The target is Kelch-like protein 8 from Fusarium.

Target sequence: MDPKPIEAFGASLQGYYNNKCLSDVVIRCNGQEFAVHSLVLFCHSDYFKKQLTETWKESADKIIEITDFDTNIVEAMLRFIYSFDCDVRPNTPPLIFHAKVYQIGDKYGIETLKKQASNKVERIVNEAEVATKYVSDLVDAITVMYTTTPPGDRGLRDIVV

Starting minibinder sequence: ESFLEEFERIMDYIEQDIKESGKPEPIIDMDEAKKAYEELLKKYESDEEKQKEAKEFWERLVKRFEENGGENINPRLFRIFRLYFVNN

Structure prediction before any mutation:
Amino acid sequence: MDPKPIEAFGASLQGYYNNKCLSDVVIRCNGQEFAVHSLVLFCHSDYFKKQLTETWKESADKIIEITDFDTNIVEAMLRFIYSFDCDVRPNTPPLIFHAKVYQIGDKYGIETLKKQASNKVERIVNEAEVATKYVSDLVDAITVMYTTTPPGDRGLRDIVV
Amino acid sequence: ESFLEEFERIMDYIEQDIKESGKPEPIIDMDEAKKAYEELLKKYESDEEKQKEAKEFWERLVKRFEENGGENINPRLFRIFRLYFVNN
Repeated sequence: MDPKPIEAFGASLQGYYNNKCLSDVVIRCNGQEFAVHSLVLFCHSDYFKKQLTETWKESADKIIEITDFDTNIVEAMLRFIYSFDCDVRPNTPPLIFHAKVYQIGDKYGIETLKKQASNKVERIVNEAEVATKYVSDLVDAITVMYTTTPPGDRGLRDIVV
Repeated sequence: ESFLEEFERIMDYIEQDIKESGKPEPIIDMDEAKKAYEELLKKYESDEEKQKEAKEFWERLVKRFEENGGENINPRLFRIFRLYFVNN
């Protein structure tokens, strides 16, 4: 059974997550560093493409500081970029986690990440047994959604309202 | 902050979003909601604290339903109410 070419490429790409081999960018968040590859970032995000191609620094090493998201959210974004999925490994409640993943996807213009985050929120909210388990998470997550998105952004609001 | 205070804030967010988005609201079936509320009161017959909370939640839900002219109650508010009593 032969893998499709896109699936074979994806499996190979996963091995480069936080891998210094051919890495040309470091993302730093709360003192933790992630080795990343500018071409991979460019494939997902015009924001990172613009940020990295418009630098005026002479240094060959490029460092991106992310200070407005917790490290687990930055890690989730980067895992998605290399693996096309980001499962919660929670030290956070799963609904708040995915609402914040949606937010970082919006900041960096990664529409596929925003869609995956909204799909995971929708799954949790619509599964009765799971939604019962996460009532407090849902209430807190709604607050996050309504304070971090404008009224025209319906990707999360329409799911939870 | 108590869950009831959070519930009030969530209701305010939802009502403001409806006004700003112009999204039509489905009408909640208040007969089904009342039946579910009465089932919760019976389920917690020996738990005065939970009965008091359920009654307070129900009264707030009914008040908002009446203030909206018997329309535009978001079904998610009722769902949050029901889930709260199953879990807490």

Every structure and every change in binding described here is predicted, not measured.

The first candidate makes three swaps in the binder: Asn74Asp, Tyr84Glu and Asn87His. Asn74 has no stable contact, Tyr84 grazes target Val135, and Asn87 rests against target Thr132. Is binding to the target diminished in this variant?

Result: Yes, predicted binding is diminished, and the starting design remains the parent, the design on which further swaps are made. The candidate cannot be placed reliably on the target, so its contacts offer no explanation.

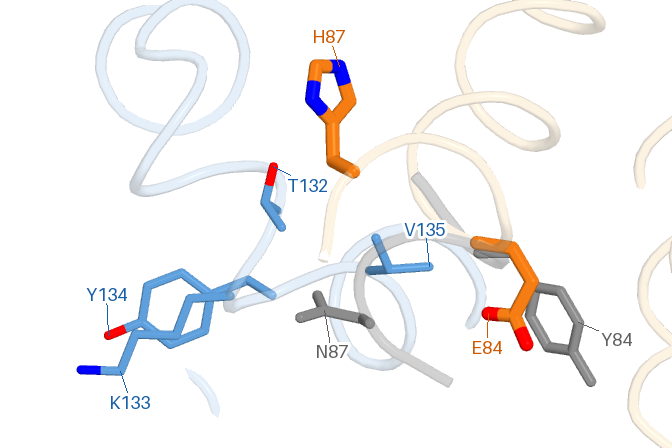
Asn87His and Tyr84Glu overlaid on the parent's pose near target Thr132 and Val135, with old side chains gray, new ones orange and target residues blue. Dashes in these pictures mark polar contacts in a single prediction; the text goes by what most predictions agree on, which may be fewer bonds.

Ile14, in the binder's first helix, lies against target Val161. Could Ile14Val cost the binder some of its grip?

Result: No, the predicted grip stays about as before, although the pose is uncertain. Trimming one carbon from this side chain brings no evident gain, and the parent is kept.

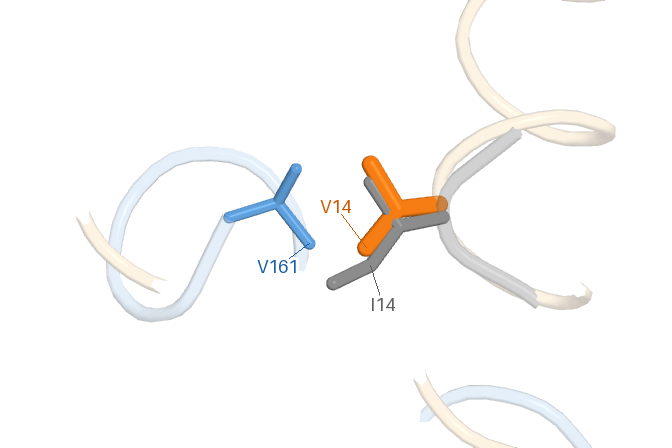
Ile14Val beside target Val161.

Further along that helix, Glu20 only brushes target Pro151. Would you expect Glu20Gln to loosen the binder's hold?

Result: No, the modelled hold is essentially unchanged. Gln20 sits more fully against the proline, but neither that contact nor the lost charge seems to matter much. The swap is not carried forward.

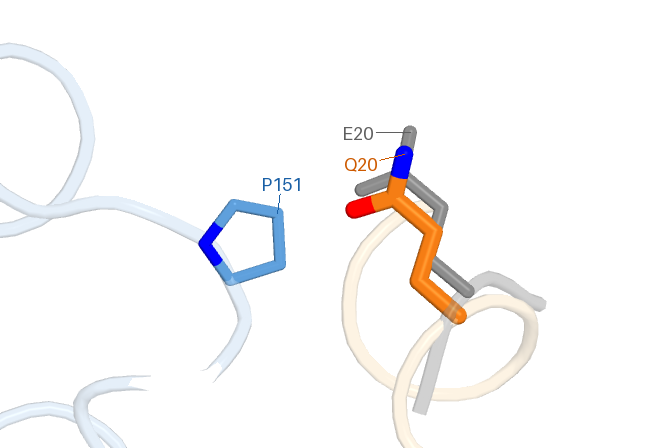
Glu20Gln beside target Pro151.

Asp17, also in the first helix, leans on target Tyr146 and forms salt bridges with target Arg154 and Arg157. Is Asp17Asn a neutral change as far as binding goes?

Result: No, it is predicted to be detrimental, and no dependable pose emerges. Asparagine is nearly the same size as aspartate but uncharged, which suggests that the two arginines need a negative partner. The parent keeps Asp17.

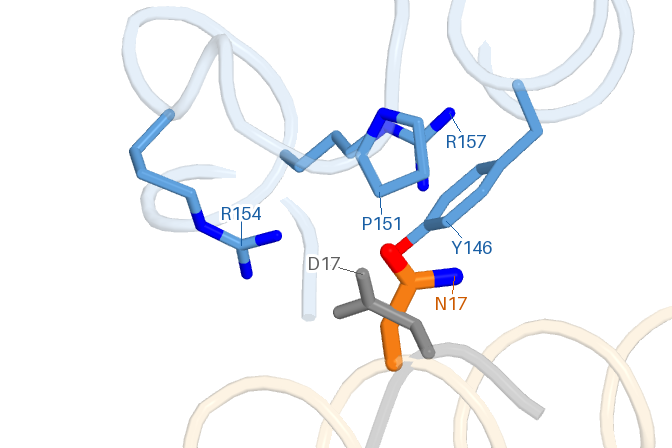
Asp17Asn overlaid on the parent's pose, with target Tyr146, Arg154 and Arg157.

Arg76, in the binder's fourth helix, touches target Val161 and hydrogen-bonds to its backbone. Is binding diminished in the Arg76Met variant?

Result: No; predicted binding is greatly enhanced, and this candidate becomes the parent. Met76 settles against target Leu138, Ile142 and Val160, a hydrophobic patch that probably suits a flexible, nonpolar side chain better than a charged one. Binder Ile80 also gains contact with target Leu138 and Val139, while binder Ile14 shifts from target Val161 to Val160.

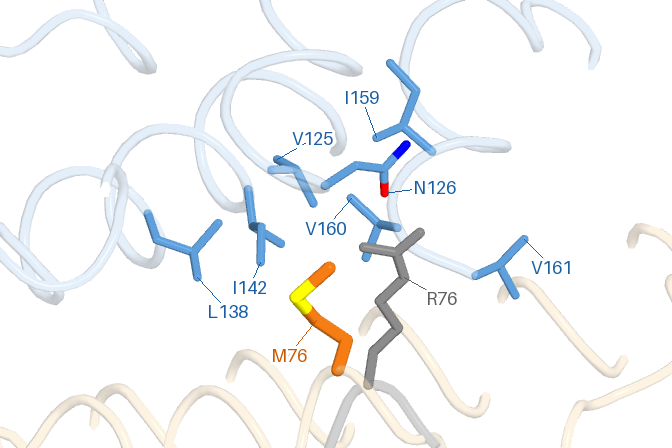
Arg76Met among target Leu138, Ile142, Val160 and Val161.

In the binder's first helix, Glu6 touches target Val139 but lies near the like charge of target Asp140, while Ser21 just reaches target Arg154. Could Glu6Lys with Ser21Tyr cost the binder some grip?

Result: No, the predicted grip tightens, and both swaps enter the parent. Lys6 keeps the valine contact and forms a salt bridge with target Asp140. Tyr21 lies against target Pro151 and Arg154 and hydrogen-bonds to the proline's backbone. Turning repulsion into attraction and covering more surface could both help, but their shares cannot be separated.

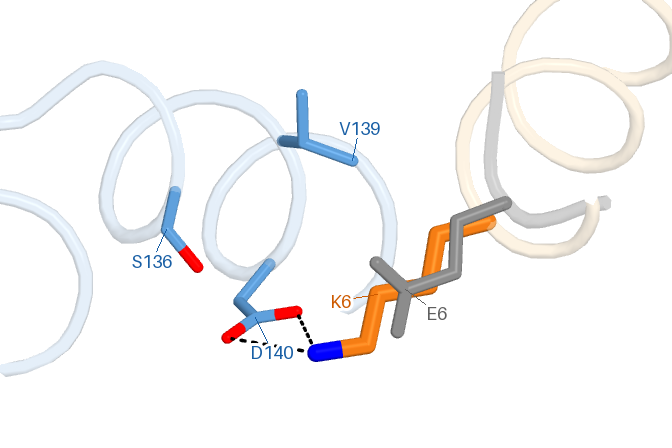
Glu6Lys near target Ser136, Val139 and Asp140.

Binder Asp17 now hydrogen-bonds to target Tyr146 and touches target Val161, besides bridging both arginines. Binder Asn87 hydrogen-bonds to the backbone of target Thr132. Would you expect Asp17Val with Asn87Ile to loosen the hold?

Result: Yes, the computed hold loosens sharply, with no trustworthy pose, and the parent stands. Neither nonpolar replacement can make those polar bonds. Given the Asp17Asn result, the missing charge is a likely cause, though Asn87Ile may contribute.

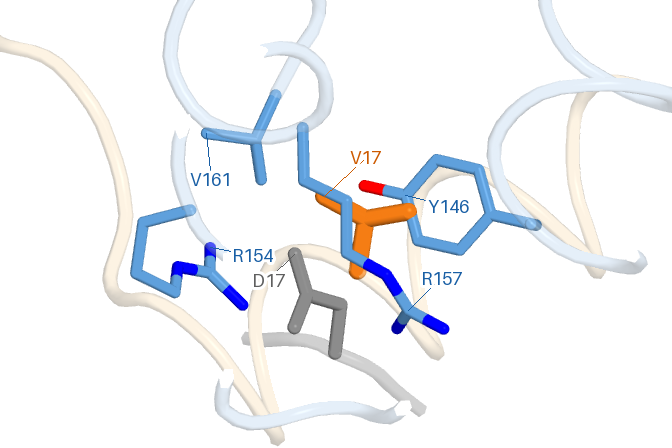
Asp17Val overlaid on the parent's pose, with target Tyr146, Arg154, Arg157 and Val161.

Binder Lys6 contacts target Val139 and pairs with target Asp140, whereas the binder's loop residues Lys23 and Asn74 merely skim target Val161. Is the combination of Lys6Gly, Lys23Asp and Asn74Lys neutral for binding?

Result: No, it is predicted to be highly detrimental and is dropped. Gly6 loses the salt bridge and most of its valine contact, Asp23 has no lasting partner, and Lys74 remains marginal. Binder Ile80 also leaves target Val139. The lost bridge and glycine's tendency to destabilize helices are plausible causes, though neither is isolated.

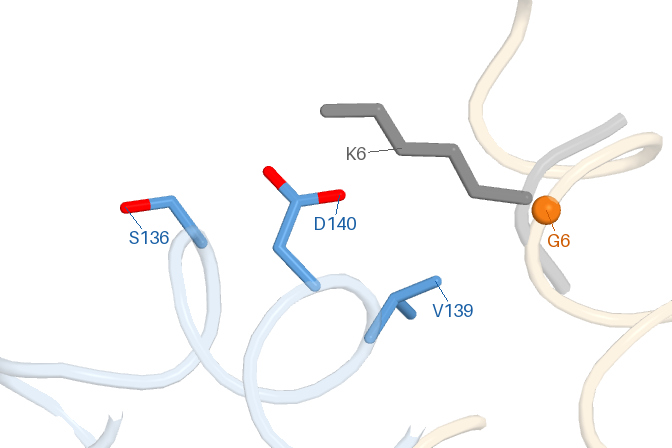
Lys6Gly near target Ser136, Val139 and Asp140.

Binder Tyr21 rests on target Pro151 and Arg154, with a hydrogen bond to the proline's backbone. Is binding diminished in the Tyr21Trp variant?

Result: No, predicted binding is undiminished, at about the parent's level. Trp21 preserves those interactions and adds contact with target Gly152. Either aromatic ring appears to serve against this loop, and Tyr21 stays.

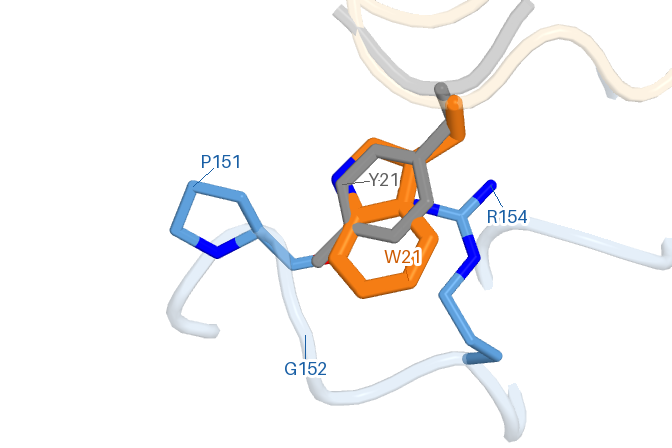
Tyr21Trp beside target Pro151, Gly152 and Arg154.

Binder Phe3 touches target Val139, binder Asp17 engages target Tyr146 and both arginines, and Ile80 in the binder's fourth helix meets target Leu138 and Val139. Could Phe3Val, Asp17Gln and Ile80Met together cost some grip?

Result: Yes, the predicted grip loosens greatly, and the parent is retained. With no reliable pose, the new contacts are unknown. Removing the charge at position 17 is again suspect, but the two hydrophobic swaps may also disturb the fit.

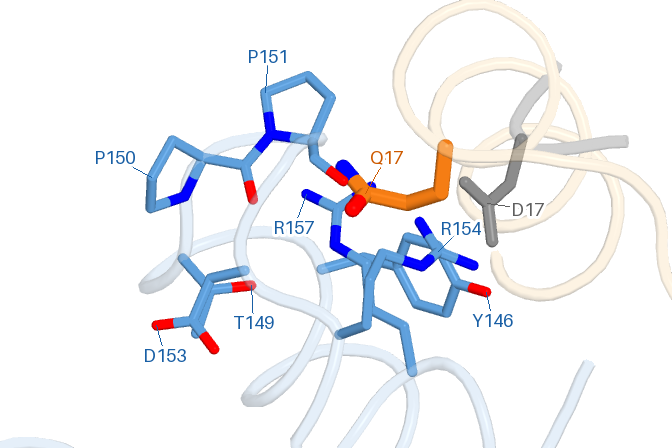
Asp17Gln overlaid on the parent's pose, with target Tyr146, Pro151, Arg154 and Arg157.

Arg9, in the binder's first helix, grazes target Thr143, and in this parent Met76 lies against target Val160. Would you expect Arg9Ala with Met76Phe to loosen the hold?

Result: Yes, the modelled hold loosens, and neither swap is kept. Ala9 makes no stable contact, while Phe76 reaches target Val125, Leu138, Ile142 and Val160. However, binder Lys6 and Ile80 lose target Val139, and binder Asp17 loses its hydrogen bond to target Tyr146. The rigid ring may shift the rest of the interface, although losing Arg9 could also matter.

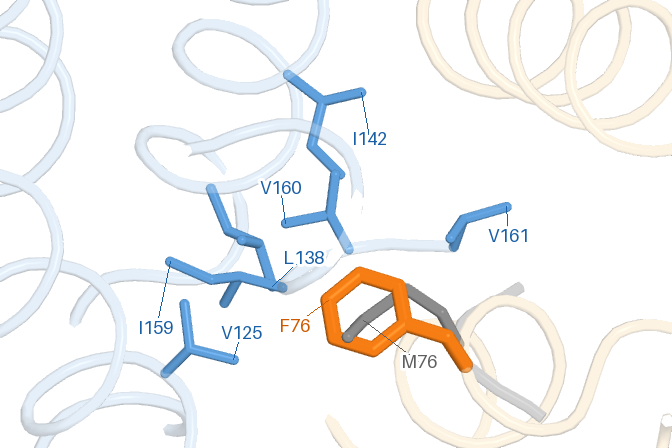
Met76Phe among target Val125, Leu138, Ile142 and Val160.

Phe7, in the binder's first helix, makes only glancing contact with target Val139. Is Phe7Gln a neutral change as far as binding goes?

Result: No, it is computed to be detrimental, so Phe7 stays. Gln7 has no persistent target contact, and binder Arg9 settles against target Thr143. These small changes do not explain the outcome; perhaps the phenylalanine supports the binder's own fold.

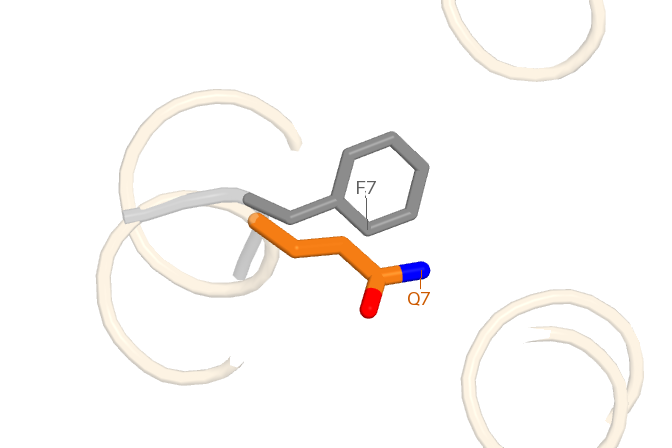
Phe7Gln, with no target residue close enough to be drawn.

Binder Phe3 and Lys6 both touch target Val139, Lys6 also pairs with target Asp140, and binder Arg9 brushes target Thr143. Is binding diminished in a candidate carrying Phe3Val, Lys6Phe and Arg9Asn?

Result: Yes, predicted binding is severely diminished, and the parent is unchanged. No pose is convincing, but phenylalanine cannot form the salt bridge, and valine offers less surface at position 3. Together these may unsettle the start of the first helix.

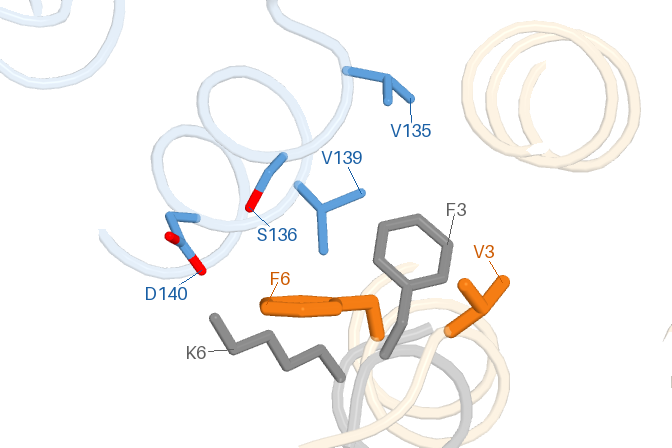
Lys6Phe and Phe3Val overlaid on the parent's pose, near target Ser136, Val139 and Asp140.

Binder Ile14 sits against target Val161, while binder Arg9 has its light contact with target Thr143. Could Arg9Ser with Ile14Phe cost the binder some grip?

Result: No, the predicted grip stays much as before, and the pair is not adopted. Phe14 spreads across target Ile142, Tyr146, Val160 and Val161, and binder Met76 regains target Leu138, but Ser9 has no regular partner. A gain at one position might be offsetting a loss at the other.

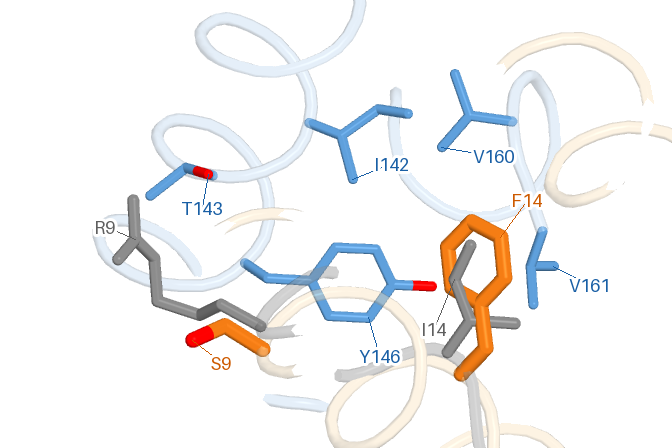
Ile14Phe and Arg9Ser with target Ile142, Thr143, Tyr146, Val160 and Val161.

This candidate combines Ile14Phe, Ile28Val and Ala36Glu. Ile14 touches target Val161; neither Ile28, in a binder loop, nor Ala36, in its second helix, consistently meets the target. Would you expect these swaps to loosen the hold?

Result: No, they are predicted to tighten it, and all three pass into the parent. Phe14 again covers target Ile142, Tyr146, Val160 and Val161, while Val28 and Glu36 stay off the interface. Broader hydrophobic packing with Arg9 retained is a plausible reason, but indirect effects of the other two swaps cannot be excluded.

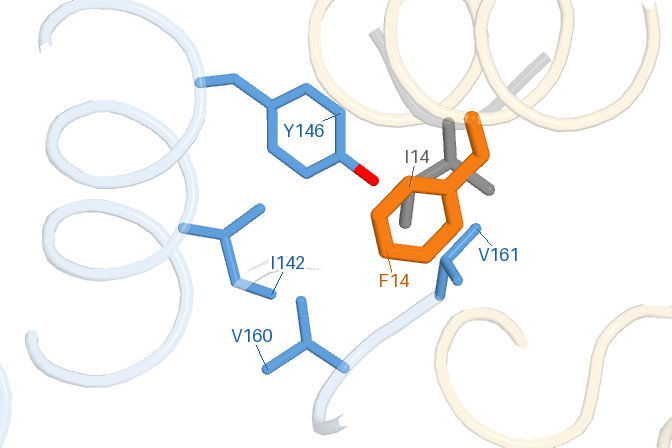
Ile14Phe among target Ile142, Tyr146, Val160 and Val161.

Binder Phe3 rests on target Val139, binder Asp17 bonds with target Tyr146, Arg154 and Arg157, and binder Lys23 now has no stable contact. Are Phe3Val, Asp17Trp and Lys23His together neutral for binding?

Result: No, they are predicted to be detrimental and are discarded. Val3 only skims the target, and His23 stays clear. Trp17 touches target Tyr146, Gly152, Val161 and both arginines and hydrogen-bonds to target Asp158, but the salt bridges are gone, and binder Tyr21 loses some of its loop contacts. Added bulk seems a poor substitute for charge pairing, though the other swaps may share the blame.

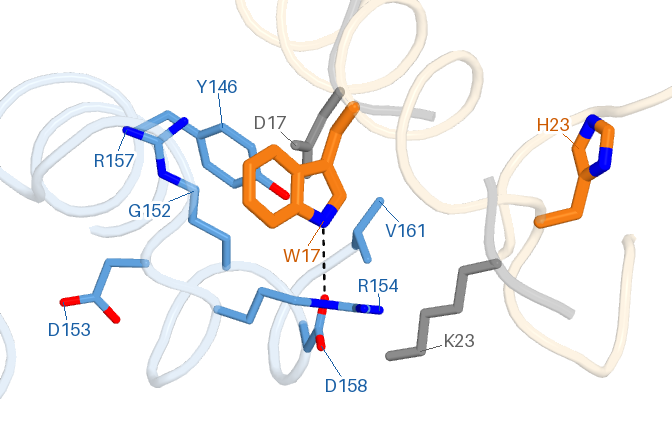
Asp17Trp and Lys23His with target Tyr146, Arg154, Arg157 and Asp158.

In the binder's first helix, Ile10 nestles against target Val139 and Ile142, and Glu20 grazes target Pro151. Is binding diminished by Ile10Lys with Glu20Ala?

Result: Yes, predicted binding is diminished, and the parent stands. Lys10 keeps both hydrophobic neighbours and hydrogen-bonds to target Thr143 and the backbone of target Val139, but binder Arg9 loses the hydrogen bond it makes to that threonine in the parent. Ala20 has no steady contact. Burying a charge probably costs more than the new bonds repay, although Glu20Ala is not tested alone.

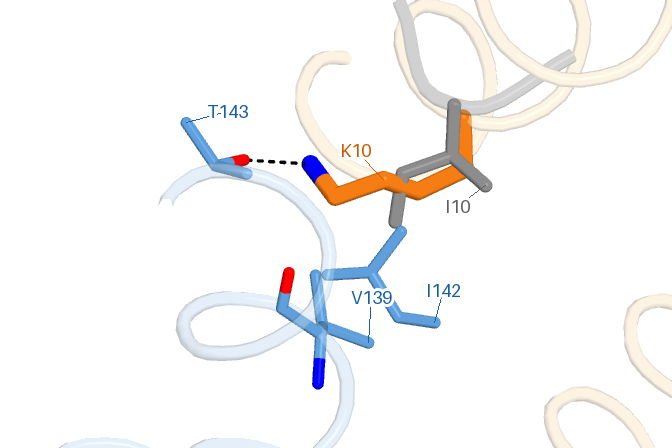
Ile10Lys beside target Val139, Ile142 and Thr143.

The best design overall carries Glu6Lys, Ile14Phe, Ser21Tyr, Ile28Val, Ala36Glu and Arg76Met. It is predicted to bind far better than the starting design, and its interface is modelled with confidence.

Final sequence: ESFLEKFERIMDYFEQDIKEYGKPEPIVDMDEAKKEYEELLKKYESDEEKQKEAKEFWERLVKRFEENGGENINPMLFRIFRLYFVNN

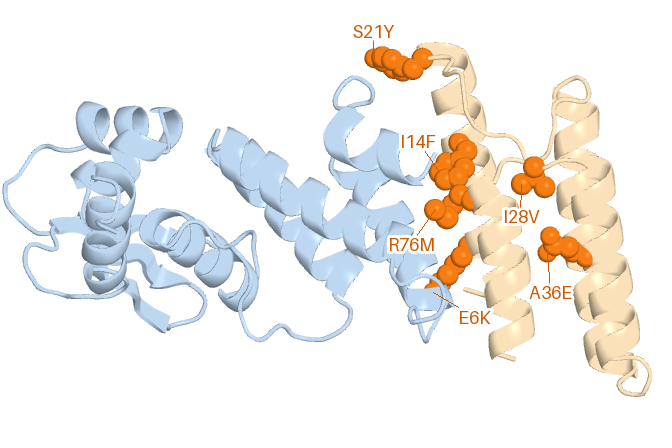
The whole final complex, with the target pale blue, the binder pale orange and side chains that differ from the start as orange spheres.

For this target, the predictions favor a hydrophobic face built from the binder's first and fourth helices. Binder Phe3, Ile10 and Ile80 gather around target Val139, binder Leu83 meets target Val135, and binder Tyr13 and Phe14 lie against target Tyr146. The clearest single gain comes from flexible, nonpolar methionine at binder position 76, beside target Val160.

Around that face, they favor complementary charges: aspartate at position 17 for target Arg154 and Arg157, and lysine at position 6 for target Asp140. Tyrosine or tryptophan at position 21 suits the target's Pro151 loop. Binder Arg9 and Arg79 add hydrogen bonds to target Thr143 and the backbone of target Val125, respectively.

The predictions argue most consistently against replacing binder Asp17, and also against making binder Phe7 polar, despite its slight contact. With less certainty, because the swaps come in groups, they disfavor losing Lys6, shrinking Phe3, placing a charge at position 10 or putting a rigid ring at position 76.